Designing a minibinder against an HMA domain

The target is an HMA (heavy-metal-associated) domain-containing protein from Parolsenella catena. Its binding site spans a helix, the following loop and a strand, mixing small nonpolar side chains with charged ones.

Target sequence: MPARDPLGRRGGDCAAGANDNIEKGCIMNYTIKTQGIMCGHCEAKVESALLAVAGVTDAEADHETNVVTVEAEGVEPEQLKAAIEGASDTYKVLEVAAQ

Starting binder, 79 residues: SSNLSYLVNAIYNEMKKEVEKVLKEKGKISEKEAKKIMKDMVKIVRKQLSGLSEEDQKKVIKEAIDKFLDYVEEILAKN

The predicted pose of the binder on its target:
């Protein structure tokens, strides 16, 4: 019987010991190229819209590079795009790359 | 969405309480500190909202964040 490690996961199903790939419940990192993010307030707005998406555990937007990085589990790239573009009509997602 | 407003207000008020705590301790708060409070609270409440549909969770969290951002803007503008 594989040991269930309650300390390694907070109710996730990645504890099965074969979780070295992209699965539901595993944290994935995304790098998102955008345009229209102009200042620190815009960064906070984008970050909050992303954090509202279920499964997003962290988000950082950078108005100088217009690169947004996201940590998430069980999230599709389209959800991240919709969240960013939904925060303002001026924000545009150019590319979402999973790491 | 109208039935979710009490959850929105509860989450918003919890974030405000954390900001008020920092203001009492330090006399001011930075944008970075306010964002950290927001991010930490969202992580906590997402677990507590798991009984709601995914769409309702997103609505509640987004509305609470929007209210909080307005509050933070007011706080920062009053420097």
């Amino acid at each position: 019987m594989p040991a269930r490690d309650p300390l390694g996961r907070r109710g996730g199903d990645c504890a099965a010991g074969a979780n070295d790939n992209i699965e539901k419940g595993c944290i994935m990192n995304y790098t998102i190229k955008t345009q229209g993010i102009m200042c620190g307030h815009c960064e906070a707005k984008v970050e909050s819209a992303l954090l509202a998406v279920a499964g997003v555990t962290d988000a950082e937007a950078d108005h100088e590079t217009n690169v947004v990085t996201v940590e998430a589990e069980g999230v599709e790239p389209e959800q991240l795009k919709a969240a960013i573009e939904g925060a303002s009509d001026t924000y545009k997602v150019l590319e979402v790359a999973a790491q | 969405s109208s039935n979710l407003s009490y959850l929105v207000n509860a989450i918003y008020n919890e974030m405000k309480k954390e900001v008020e705590k920092v203001l009492k301790e330090k006399g001011k708060i930075s944008e970075k500190e306010a964002k950290k409070i927001m991010k930490d609270m969202v992580k906590i409440v997402r677990k507590q909202l798991s009984g709601l549909s995914e769409e309702d969770q997103k609505k509640v969290i987004k509305e609470a964040i929007d209210k909080f951002l307005d509050y933070v803007e007011e706080i920062l503008a009053k420097n």

The binder faces this site with its second and third helices. All structures and binding outcomes here are computed, not measured. Each mutant is made from the current lead, initially the starting binder, and compared with it. Substitutions always refer to the binder.

1. What does R46F/I61W/L69D do across the two contacting helices? The mutant is inferior by the score and is dropped. Arg46 hydrogen-bonds to the backbone of target Leu51 and Val53, while Ile61 and Leu69 rest on target Ala52 and Lys45. The mutant cannot be placed reliably, but phenylalanine cannot donate those bonds, and tryptophan and aspartate may fit the packing sites poorly.

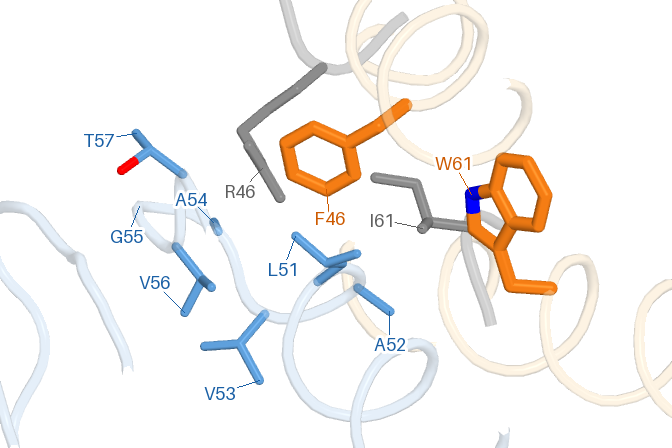
R46F and I61W near target Leu51 to Thr57, with old side chains gray, new ones orange and target residues blue. Dashes in these pictures mark polar contacts in a single prediction; some don't hold up in repeat predictions, and the text doesn't count them.

2. How does E54D/I65L/I75V, all in helix 3, compare? It is far superior by the score and becomes the current lead. Asp54 settles against target Ala54, where glutamate had no steady contact. Leu65 covers target Ser48 as isoleucine did, and position 75 stays off the interface. Binder Glu31, Lys35 and Met38 gain contacts with target Gly40, Glu43 and Glu47, respectively, while Lys39 leaves target Leu51. The binder may sit better overall, though no single substitution can be credited.

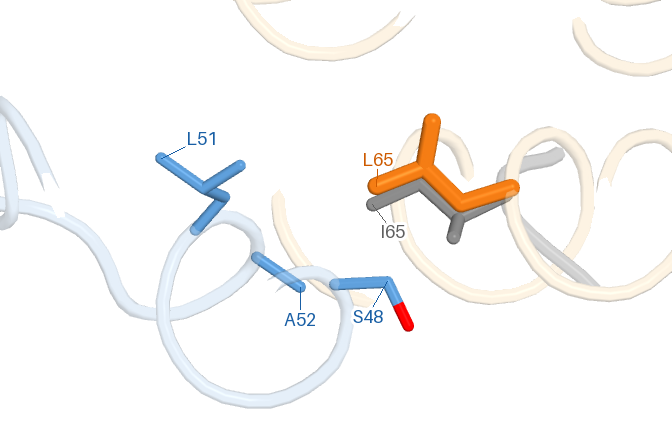
I65L beside target Ser48, Leu51 and Ala52.

3. What comes of K43R in helix 2 with D54N/K58I in helix 3? By the score, this mutant is inferior and is set aside. Asn54 loses aspartate's contact with target Ala54, and Arg43 loses lysine's faint touch on target Thr57. Ile58 meets target Ala52 just as lysine does. The change at binder position 54 is a plausible cause, but is not isolated.

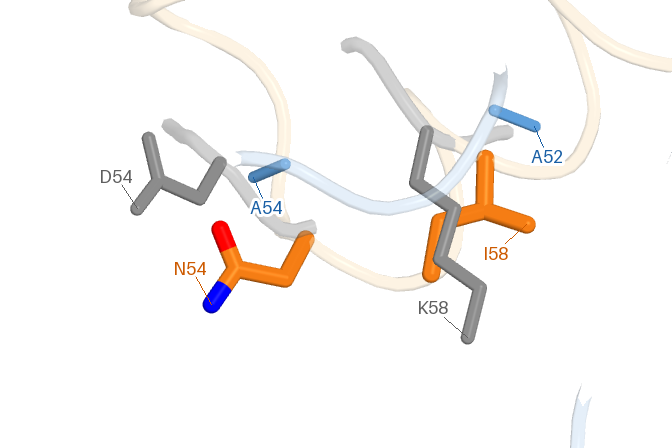
K58I and D54N near target Ala52 and Ala54.

4. What happens with L65N/L69H/E73D along helix 3? The result is far inferior by the score and is not kept. In the lead, Leu65 lies on target Ser48, Leu69 lies on target Ala44 and Lys45, and Glu73 grazes target His41. The mutant has no dependable pose. Replacing both leucines with polar residues probably disrupts the nonpolar surface laid against the target helix.

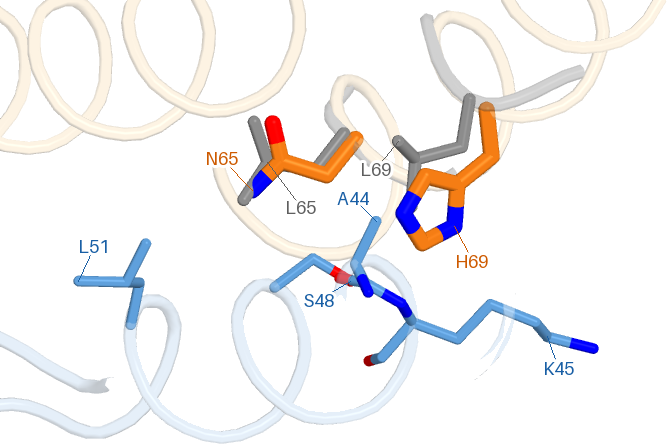
L69H and L65N, overlaid on the earlier design's pose, near target Ala44, Lys45, Ser48 and Leu51.

5. What does K58S do alone in helix 3? It is superior by the score and is carried forward. Lysine simply leans on target Ala52, whereas serine hydrogen-bonds to that residue's backbone. Carbonyls at the end of a helix often lack partners, so a short hydroxyl side chain plausibly suits this spot.

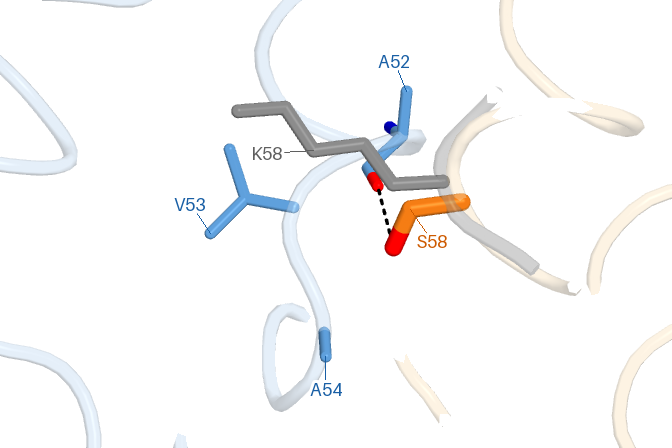
K58S beside target Ala52, Val53 and Ala54.

6. How does K43S/R46M/I61T fare across helices 2 and 3? It proves far inferior by the score, so the lead stands. Met46 lies against target Gly55 and Thr57, without arginine's hydrogen bonds to the backbone of target Leu51 and Ala52. Thr61 still meets target Ala52, and Ser43 has no steady partner. Binder Met38 and Lys39 also lose target Glu47, and Leu69 loses target Lys45. Removing the arginine may loosen the whole interface, though its share is uncertain.

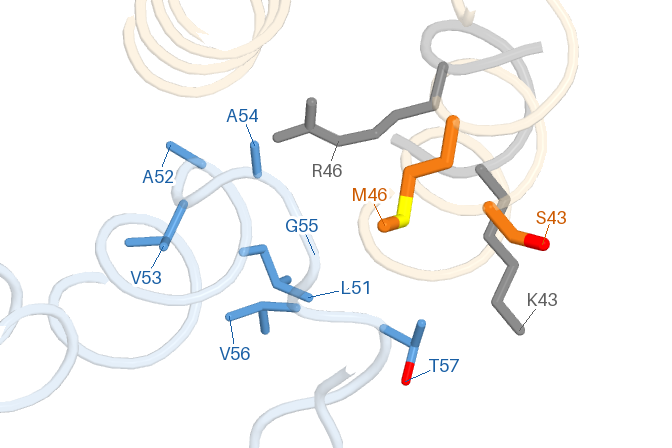
R46M and K43S near target Leu51 to Thr57.

7. What follows from V42E in helix 2 with I61S/E73R in helix 3? This combination is far inferior by the score and is discarded. The lead sets Val42 on target Leu51, Ile61 on target Ala52 and Glu73 on target His41, but the mutant's placement is uncertain. Glutamate probably suits the leucine's nonpolar surface badly, and serine offers less packing than isoleucine.

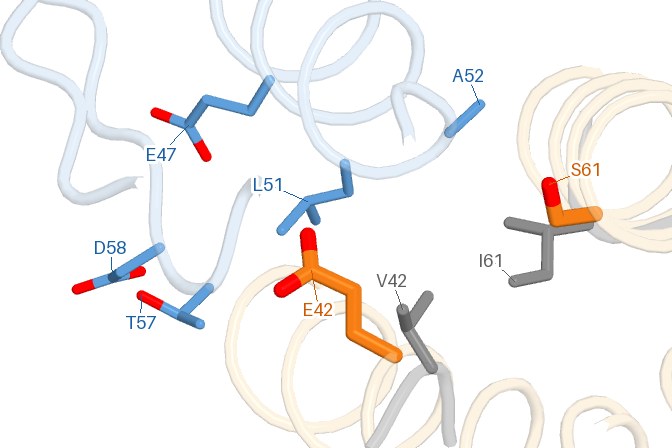
I61S and V42E, overlaid on the earlier design's pose, near target Glu47, Leu51, Ala52 and Asp58.

8. Where does K39R/K43F in helix 2 with D54E in helix 3 rank? The score marks it inferior, leaving the lead unchanged. Lys39 forms salt bridges with target Glu47, Asp58 and Glu60 and hydrogen-bonds to the backbone of target Ala59. Arg39 keeps only the bridge to target Asp58, suggesting that lysine's compact tip fits better. Phe43 finds no steady partner, and Glu54 still touches target Ala54. Binder Met38 and Arg46 also lose contacts with target Glu47 and Leu51, respectively.

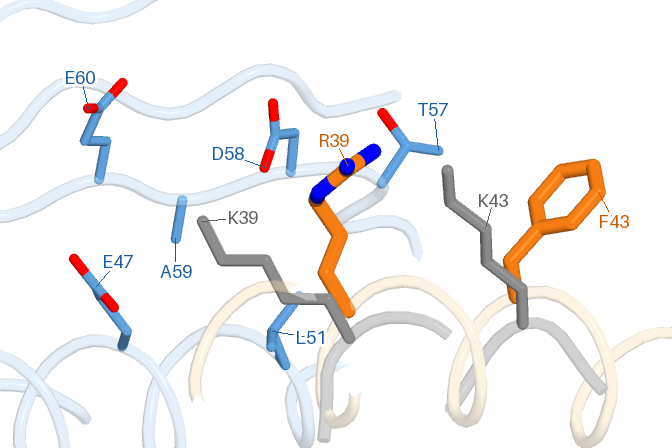
K39R and K43F near target Glu47, Thr57, Asp58, Ala59 and Glu60.

9. What is the effect of K36R in helix 2 with L76M/K78N at the end of helix 3? The mutant is about level by the score and is not adopted. None of these positions contacts the target steadily before or after, which probably explains the tolerance.

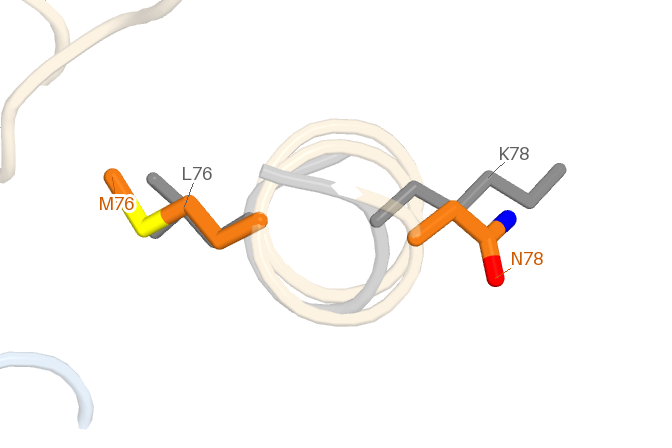
L76M and K78N, with no target residue close enough to draw.

10. What about K35M alone in helix 2? It comes out inferior by the score and is left behind. Methionine keeps lysine's packing on target Ala44 and Glu47 but cannot form its salt bridges with target Glu43 and Glu47. Nearby contacts shift too, with binder Met38 and Lys39 losing target Glu47. This acidic patch appears to need a positive charge as well as a long side chain.

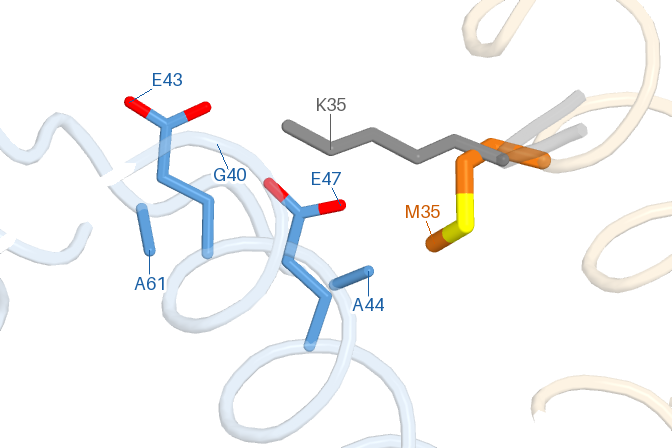
K35M beside target Glu43, Ala44 and Glu47.

11. How does K43R in helix 2 behave by itself? The score is essentially unchanged, and the lead keeps lysine. Either residue only brushes target Thr57, and a bond gained between binder Arg46 and the backbone of target Val53 brings no evident benefit. This suggests that mutant 3 suffered from D54N, K58I or both.

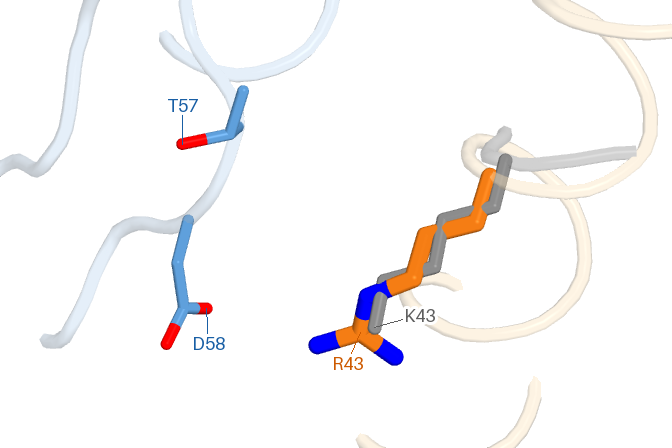
K43R near target Thr57 and Asp58.

12. What does S2P/E31M/K62A do, spanning the opening loop and helices 2 and 3? By the score it is superior, and it becomes the current lead. Met31 lightly touches target Gly40, His41 and Ala44, where glutamate packed on Gly40. Position 62 still skims target Ala52, position 2 has no steady contact, and binder Arg46 gains a bond to the backbone of target Val53. These small shifts do not clearly explain the gain.

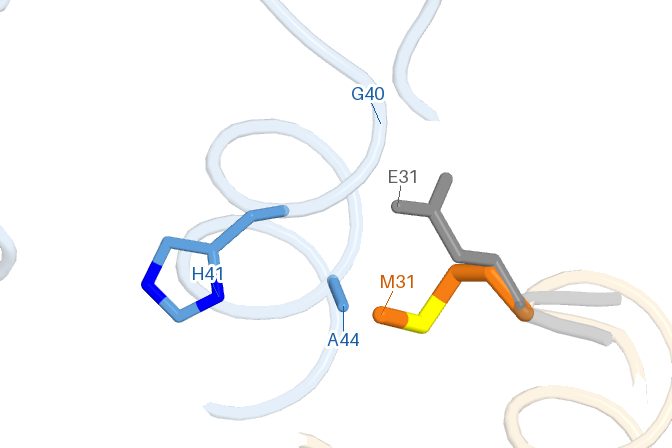
E31M near target Gly40, His41 and Ala44.

13. How does K35E/K39A in helix 2 with D70P in helix 3 perform? It is far inferior by the score and goes no further. Glu35 bonds to the backbone of target Ala44 but brings negative charge close to target Glu43 and Glu47, lysine's former partners. Ala39 gives up the bridges to target Glu47 and Asp58, and binder Met38 loses its packing. A new bridge from binder Lys32 to target Glu43 apparently cannot compensate. Pro70, off the interface, may also distort its helix.

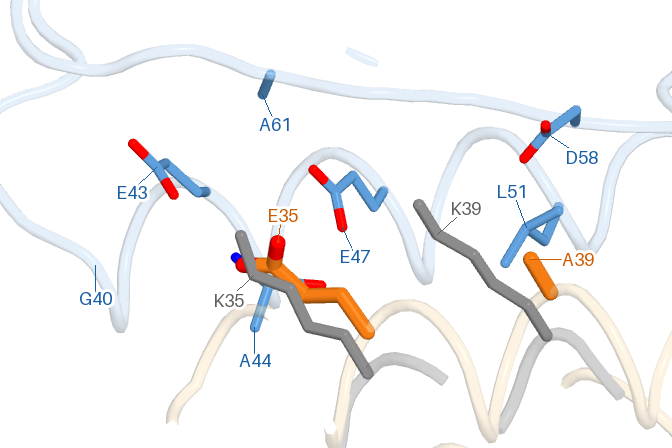
K35E and K39A near target Glu43, Ala44, Glu47, Leu51 and Asp58.

14. What results from R46I in helix 2 with S58W/E73Y in helix 3? The mutant ranks far inferior by the score and is passed over. In the lead, Arg46 bonds to the backbone of target Leu51, Ala52 and Val53, Ser58 to that of target Ala52, and Glu73 to target His41. No trustworthy pose emerges, perhaps because bulky, largely nonpolar replacements cannot reproduce these hydrogen bonds.

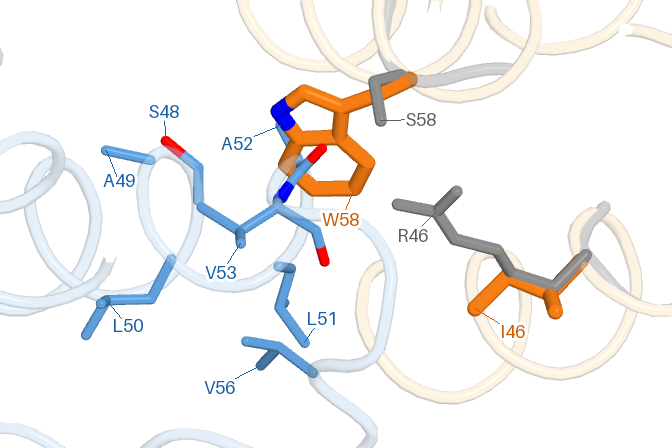
R46I and S58W, overlaid on the earlier design's pose, near target Ser48 to Val53.

15. How do K35A/R46E in helix 2 and E73W in helix 3 work together? They are far inferior by the score, and the lead is retained. The model cannot position this mutant with confidence. Alanine cannot replace lysine's bridges to target Glu43 and Glu47, and glutamate would probably repel the target carbonyls that arginine bonds to. Tryptophan may also disturb the contact with target His41.

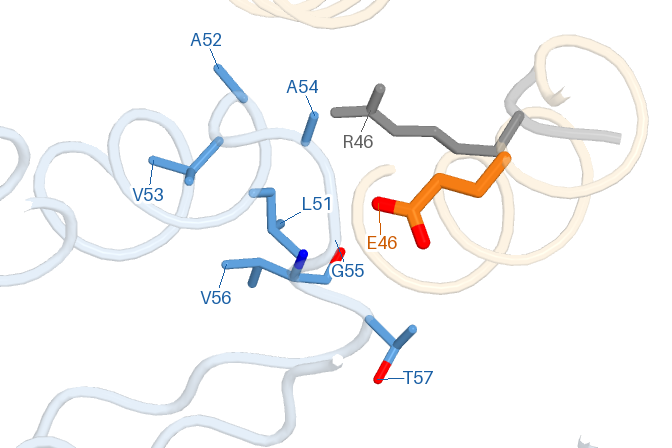
R46E near target Leu51 to Thr57.

16. What does M31L in helix 2 with A62V/L69H in helix 3 yield? A far inferior design by the score, which is not taken up. Leu31 packs on target Gly40 and His41, which methionine only grazed, and Val62 still skims target Ala52. His69 keeps leucine's contacts with target Ala44 and Lys45 and adds a hydrogen bond to target Ser48. However, binder Met38 loses target Glu47, and Arg46 loses target Val53. Burying a polar histidine may be costly, as mutant 4 also hints, but the contacts leave the size of the drop unexplained.

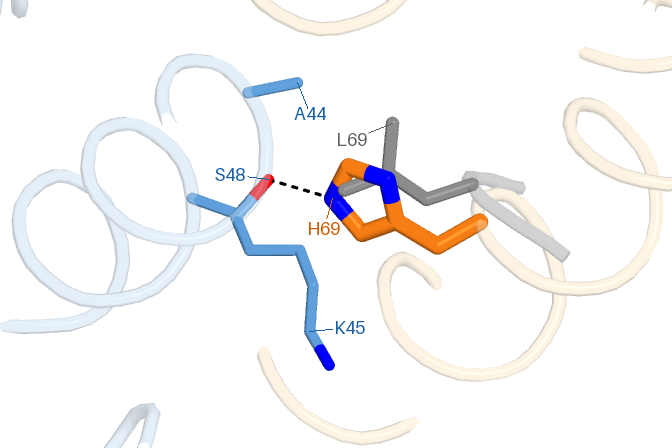
L69H beside target Ala44, Lys45 and Ser48.

The best design overall is mutant 12, carrying S2P/E31M/E54D/K58S/K62A/I65L/I75V. It is far superior to the starting binder by the score, and its interface is predicted with confidence.

Final sequence: SPNLSYLVNAIYNEMKKEVEKVLKEKGKISMKEAKKIMKDMVKIVRKQLSGLSDEDQSKVIAEALDKFLDYVEEVLAKN

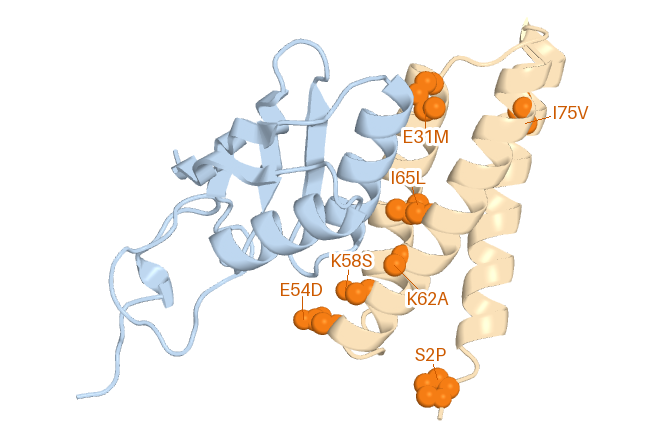
The final complex, with the target pale blue, the binder pale orange and side chains that differ from the start as orange spheres.

For this target, the predictions favor lysines at binder positions 35 and 39, facing target Glu43, Glu47 and Asp58. They favor hydrogen-bond donors, Arg46 and Ser58, against the target backbone around Ala52. Between these polar anchors, binder Met38, Val42, Ile61, Leu65 and Leu69 supply nonpolar packing along the target helix. At the edges, binder Asp54 rests on target Ala54 and Glu73 bonds to target His41.

The predictions disfavor removing or reversing the lysines' charges, replacing Arg46, and putting polar residues into the nonpolar strip. Binder positions 36, 43, 76 and 78 appear tolerant of the mild changes that left the score level. Among the interface preferences, only Lys35 and Ser58 are supported by single substitutions; the rest are inferred from contacts and combined changes.